Substitutions in a Nanobody Against a Lipocalin-Like Domain

The surface covered by this nanobody spans several strands, their neighboring loops and a short helical turn of a lipocalin-like domain-containing protein from Flavobacteriales. All structures and outcomes described here are computed, and none has been tested by experiment.

Target sequence: MLRNTTWKTPITLAAVALLAMGCNKYDDGPGISLIPRTERVANTWVIDKATANGQDISSAYDQYVLTLTSGGSATLEADYTLFGVVISNSTSGTWSFANDQEELVLDFSDDQADGTYQILRLTSTELWLRKVGEDLELRLNEQ

Starting nanobody: EVQLVESGGGVVQPGGSLRLSCVASRIISSLLIMAWYRQTPGNQRDWLATIYPGDITTYADSVKGRFTVSRDNAKNTVYLQMNSLRPEDTALYYCRDLTGRYWGQGTLVTVSS

The predicted pose of the binder on its target:
């Protein structure tokens, strides 16, 4: 609960602090955003690129549609293709922030997508994630 | 019945090796992404390794350099080669398919000191 109170303040000072804390292997993302992080996360996201161990695995995420609401609900529609057979997975769950809004937690009740993701980039149109404890990176764009 | 069957567990001395196998039934046709987990009593399952299309692999830090995941698509089988085993590797080992909906009964690995 206390972690969510920082979402409702004007972001100007917090965004500057996030930029200072955002040293990572990628650019820190866009400059200061006036849109609260919750409103930027609340979106429908599709895969632009996925990598594992630094190698492109985007084909394993062919139809990956992640919908996050400001109220903390999540849905995931993912189609996986093996030898021309489409295997569809549709599930619902929740999302929340962790670690001072630097991490996104997804919970779809024992789905492959469940876990904590470090937020590498968050704009109104881009959401880049690295799964904590795994060498998996997902670059998502607004649908 | 269980759609994933793990095998190859057993008792081994510290520093030893084992190879685990995971055979998926043909009813479960999705072998695109497969992963290995382990569990000790009273704890949640810990992720160990994942194999993606093109045999791209990822590993948890605790097993990197000691464990190797591979697959044989002709046999519908995923393997976990475990080397340099330690007492803390004692656990029930599970494989998991792409959807994450199926777990086998697991195969027990005991590393006795």

Residues are numbered sequentially along each chain, without an antibody numbering scheme. Every substitution is in the nanobody, and each trial is compared with the baseline, the best design up to that point.

Trial 1 is I33Y/R96H/R101K. In CDR1, Ile33 rests against the target's Ala60 and Gln112. In CDR3, Arg96 forms a salt bridge with target Asp110 and a hydrogen bond to its backbone, while Arg101 hydrogen-bonds to target Asn89. Computed binding goes down sharply, and the variant cannot be placed reliably. Histidine is shorter than arginine and mostly uncharged, so losing the salt bridge is a plausible cause, but the substitutions cannot be judged separately.

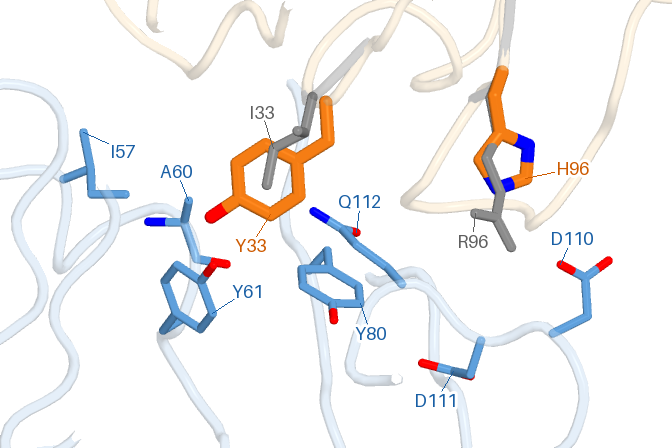
I33Y and R96H near target Ala60, Asp110 and Gln112, with old side chains in gray, new ones in orange and target residues in blue. These views use one predicted model apiece and draw its polar contacts as dashes; some don't hold up in repeat predictions, and the text doesn't count them.

Trial 2, S29R, replaces a CDR1 serine that grazes target Leu82 and Ile87. The variant ranks lower, and its position on the target is uncertain. A long, charged side chain may be a poor neighbor for these hydrophobic residues.

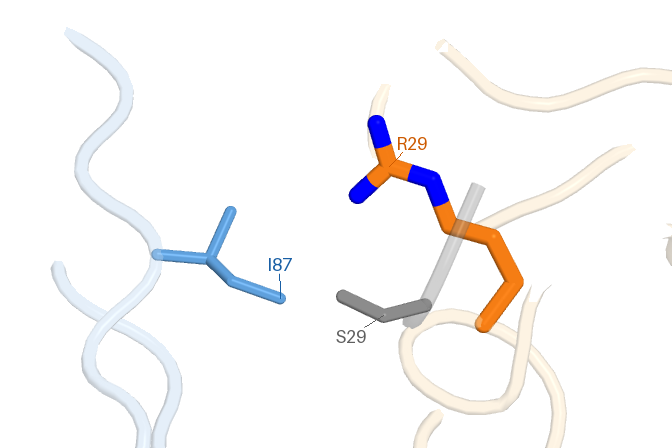
S29R beside target Ile87.

In trial 3, L31Q alters another CDR1 residue, a leucine in marginal contact with target Leu82. The ranking is essentially unchanged. Glutamine brushes Thr81 and Leu82, which suggests a peripheral position where hydrophobicity contributes little. Leu31 stays in the baseline.

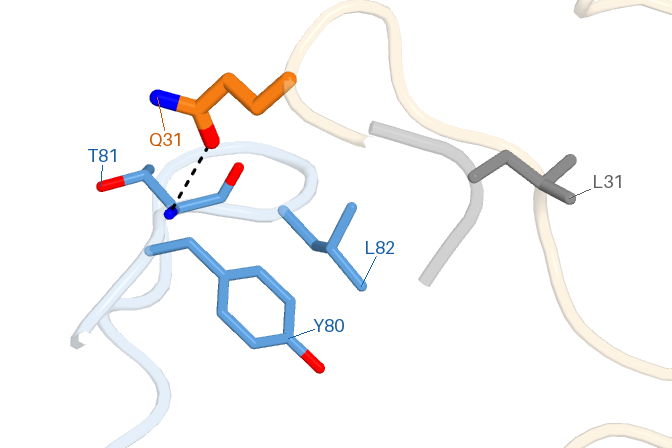
L31Q with target Tyr80, Thr81 and Leu82.

Trial 4 moves to CDR2 with Y52V, where the tyrosine lies against target Ala52 and Ile57. The calculation strongly disfavors the variant and finds no dependable binding arrangement. Valine is hydrophobic, but probably too short to fill the space of the ring.

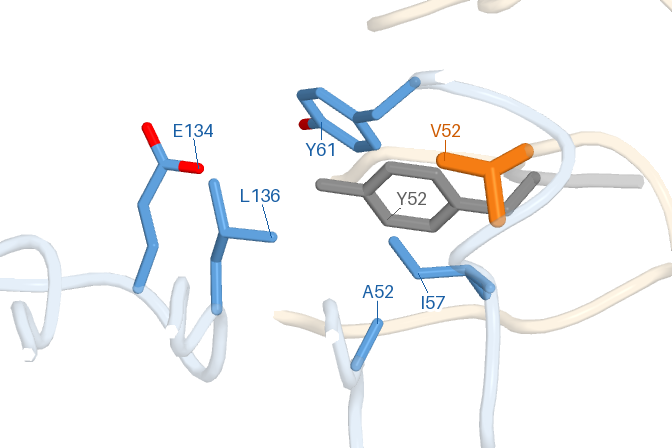
Y52V among target Ala52, Ile57, Tyr61 and Glu134.

Trial 5 tests I56N. This CDR2 isoleucine contacts target Ala52, Gln55 and Ile57. The modelled interface deteriorates severely, leaving no trustworthy pose. Asparagine is of comparable size, so the likely difficulty is a polar amide against a largely nonpolar patch.

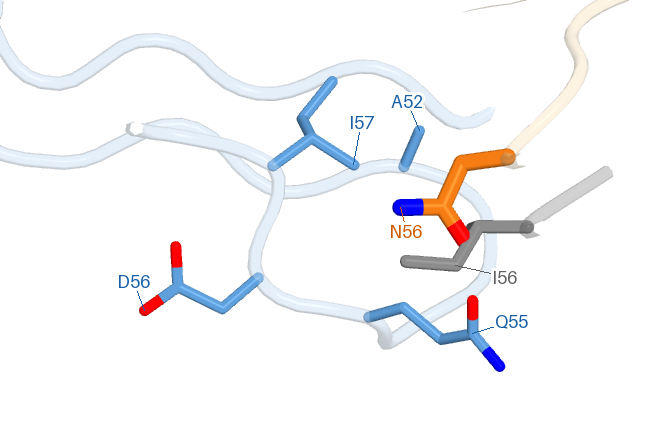
I56N next to target Ala52, Gln55 and Ile57.

Trial 6 combines I33V/Y52G/R96N. The original residues supply, respectively, packing against target Ala60 and Gln112, packing against Ala52 and Ile57, and the salt bridge to Asp110. By the score the variant is far inferior, and it has no well-defined placement. Every side chain shrinks and a charge disappears. Losing the tyrosine might suffice, given trial 4, but this combination does not isolate it.

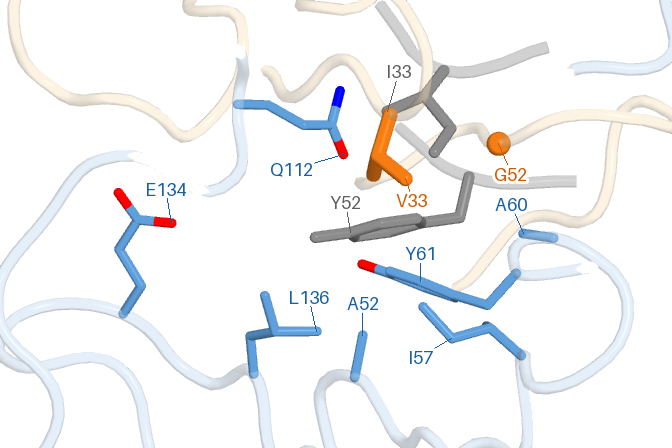
Y52G and I33V with target Ala52, Ile57, Ala60 and Gln112.

In trial 7, S30I replaces a CDR1 serine that has no persistent contact with the target. The design ranks much lower and cannot be positioned with confidence. The contacts do not explain this, although a bulky, branched residue could alter the loop's shape.

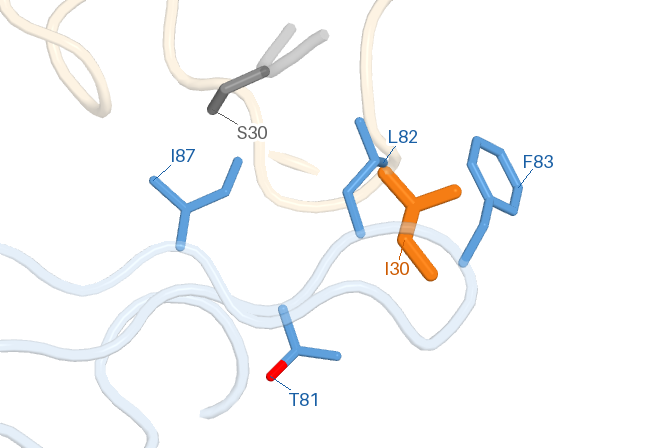
S30I in the vicinity of target Leu82, Phe83 and Ile87.

Trial 8 is T57E, at a CDR2 threonine whose backbone hydrogen-bonds to target Asn53. Predicted binding goes down steeply, with no reliable model of the complex. Glutamate could make the same backbone bond, so the cause is unclear. Threonine may help hold the local conformation.

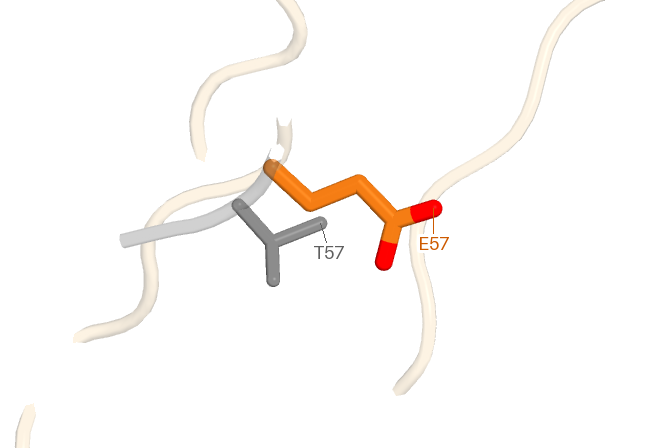
T57E, with no target residue close enough to be drawn.

Trial 9 introduces G100D in CDR3, where the glycine lightly contacts target Asp110. This variant is heavily disfavored by the calculation, and its pose is unresolved. Repulsion is a reasonable inference, since the new carboxylate would lie near the target's Asp110 and Asp111.

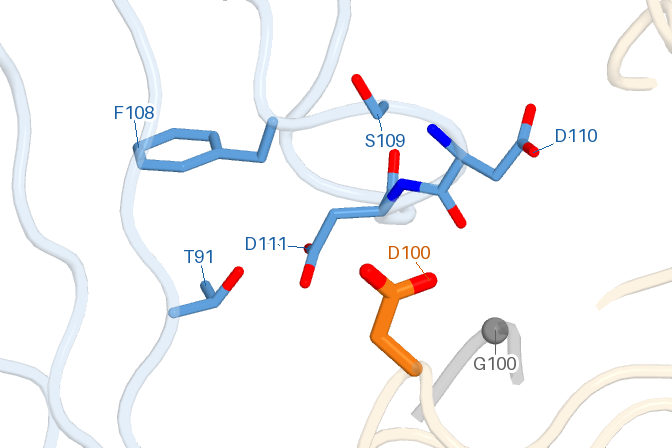
G100D near target Thr91, Asp110 and Asp111.

Trial 10, Y52F, removes only the hydroxyl from the ring that meets target Ala52 and Ile57. The modelled interface deteriorates greatly, and no convincing pose emerges. The hydroxyl therefore seems to matter, although it has no evident hydrogen bond to the target in this baseline.

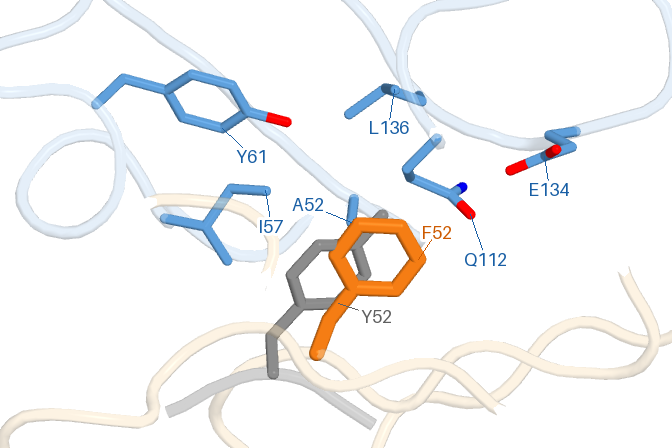
Y52F surrounded by target Ala52, Ile57, Gln112 and Glu134.

Trial 11, I56V, trims a carbon from the side chain that touches target Ala52, Gln55 and Ile57. Computed binding goes up, and the variant becomes the baseline. Valine keeps the same partners, while new hydrogen bonds appear in CDR3: from the Thr99 backbone to target Asn89, and from Arg101 to target Thr91 and the Phe108 backbone. Unlike asparagine, valine preserves the nonpolar contact, and its smaller size may let the nanobody settle differently.

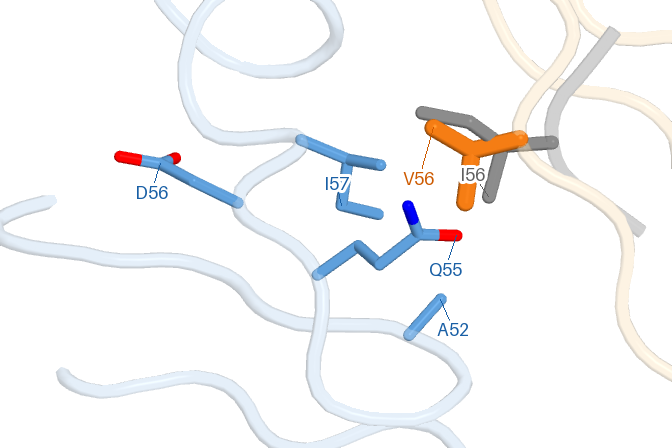
I56V next to target Ala52, Gln55 and Ile57.

In trial 12, P53K replaces the CDR2 proline that sits against target Ala60. The variant ranks far below the baseline and lacks a credible pose. Lysine probably gives up both a compact nonpolar contact and the constraint that proline places on the loop.

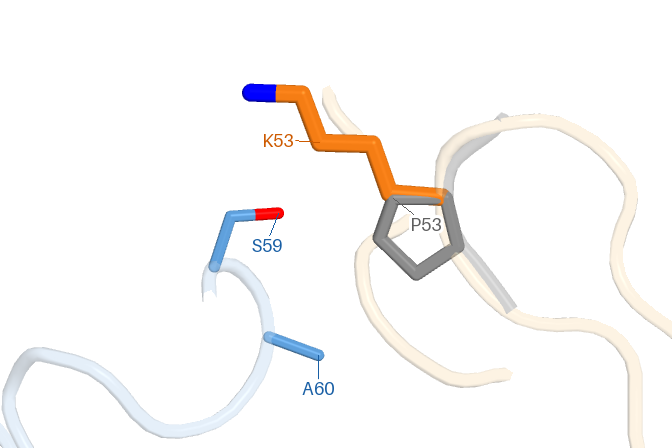
P53K beside target Ser59 and Ala60.

Trial 13 is L98E in CDR3. The leucine, which touched target Tyr80 in the starting design, now lies against Gln112. The result is far superior by the score, and Glu98 joins Val56 in the baseline. The glutamate itself makes no lasting target contact, while Arg101 gains packing against target Thr91 and loses a hydrogen bond to the Ser109 backbone. These small shifts hardly explain so large a gain. An indirect effect on CDR3 conformation is possible.

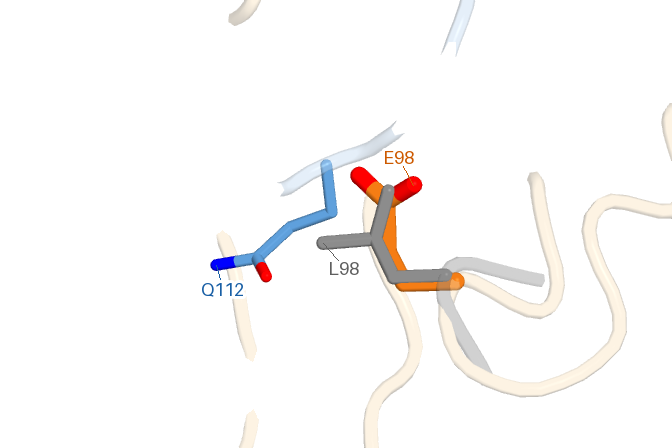
L98E near target Gln112.

Trial 14 makes the substitutions I28T/G100K/Y102M. Ile28 in CDR1 and Tyr102 in CDR3 both skim target Tyr80, and Gly100 has no consistent contact in the current baseline. The modelled interface improves, and all three substitutions are carried forward. Lys100 lies against Tyr80, whereas Thr28 and Met102 have no stable partners on the target. In CDR2, Tyr52 gains hydrogen bonds to target Gln112 and Glu134, and Thr58 gains one to Glu134. Lysine's long chain suits an aromatic neighbor, and its charge may suit a region where aspartate fared poorly, but no single substitution can be credited.

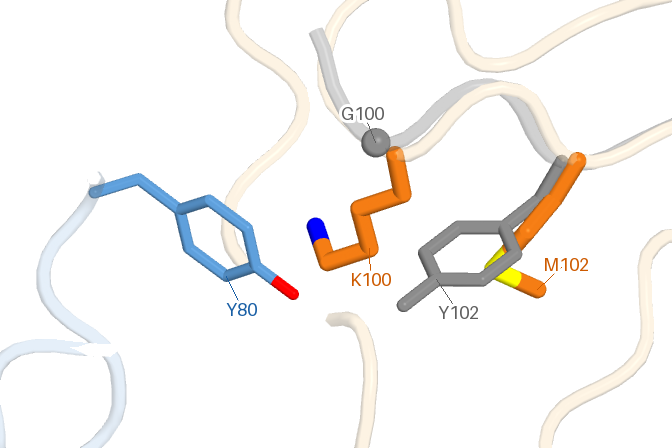
G100K and Y102M with target Tyr80.

Trial 15 is T50L/Y52M/R101P. Thr50 in CDR2 just reaches target Glu134, and Tyr52 has the packing and hydrogen bonds described above. Arg101 hydrogen-bonds to target Asn89, rests on Thr91 and forms a salt bridge with Asp111. The calculation disfavors the variant by a wide margin and cannot place it securely. Methionine and proline cannot reproduce those polar interactions, which probably contributes, though the individual effects are unknown.

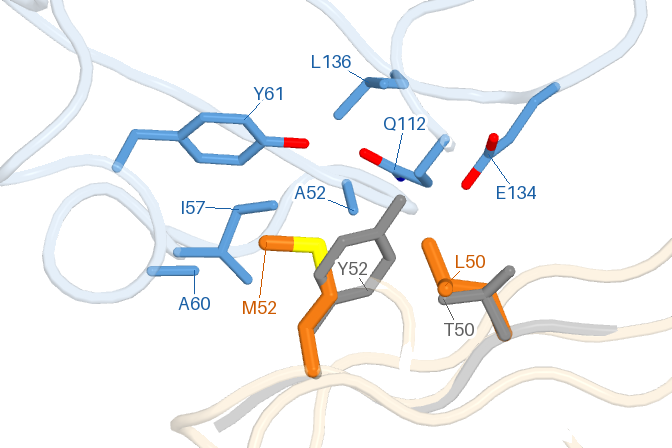
Y52M and T50L among target Ala52, Ile57, Gln112 and Glu134.

The best design is therefore that of trial 14, carrying I28T/I56V/L98E/G100K/Y102M. It ranks far higher than the starting nanobody, and its interface is predicted with confidence.

Final nanobody: EVQLVESGGGVVQPGGSLRLSCVASRITSSLLIMAWYRQTPGNQRDWLATIYPGDVTTYADSVKGRFTVSRDNAKNTVYLQMNSLRPEDTALYYCRDETKRMWGQGTLVTVSS

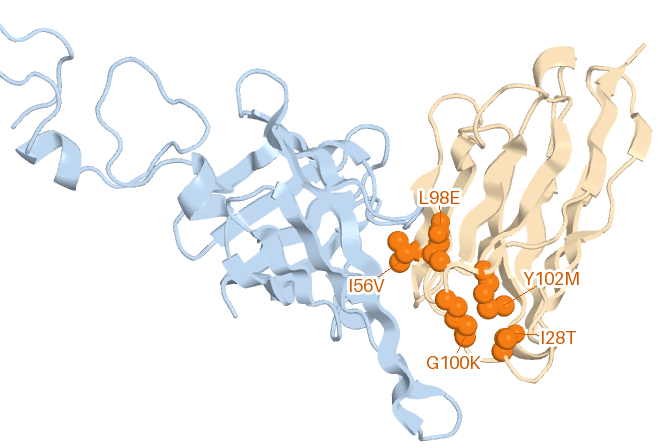
The final complex, with the target in pale blue, the nanobody in pale orange and side chains that differ from the start as orange spheres.

The predictions favor a binder that pairs compact nonpolar packing with well-placed polar groups. The target's Ala52, Ile57 and Ala60 are covered by the nanobody's Tyr52, Val56, Pro53 and Ile33. Tyrosine is preferred at position 52, apparently because it offers both a ring for packing and a hydroxyl that can reach target Gln112 and Glu134. Position 56 favors a small, branched hydrophobic residue. Thr58 and framework Trp47 also engage target Glu134.

The target's Asp110 and Asp111 are met by Arg96 and Arg101, with framework Trp103 hydrogen-bonding to Asp110. Keeping both arginines is prudent, although neither was replaced alone. Thr99 and Lys100 cover target Tyr80. Charge preference is local: aspartate is disfavored at position 100, yet glutamate is strongly favored at 98, and in the final model it lies against target Gln112. The calculations argue against replacing Tyr52, putting a polar amide at 56, adding bulk at 29 or 30, or exchanging Pro53 or Thr57 for long, charged residues.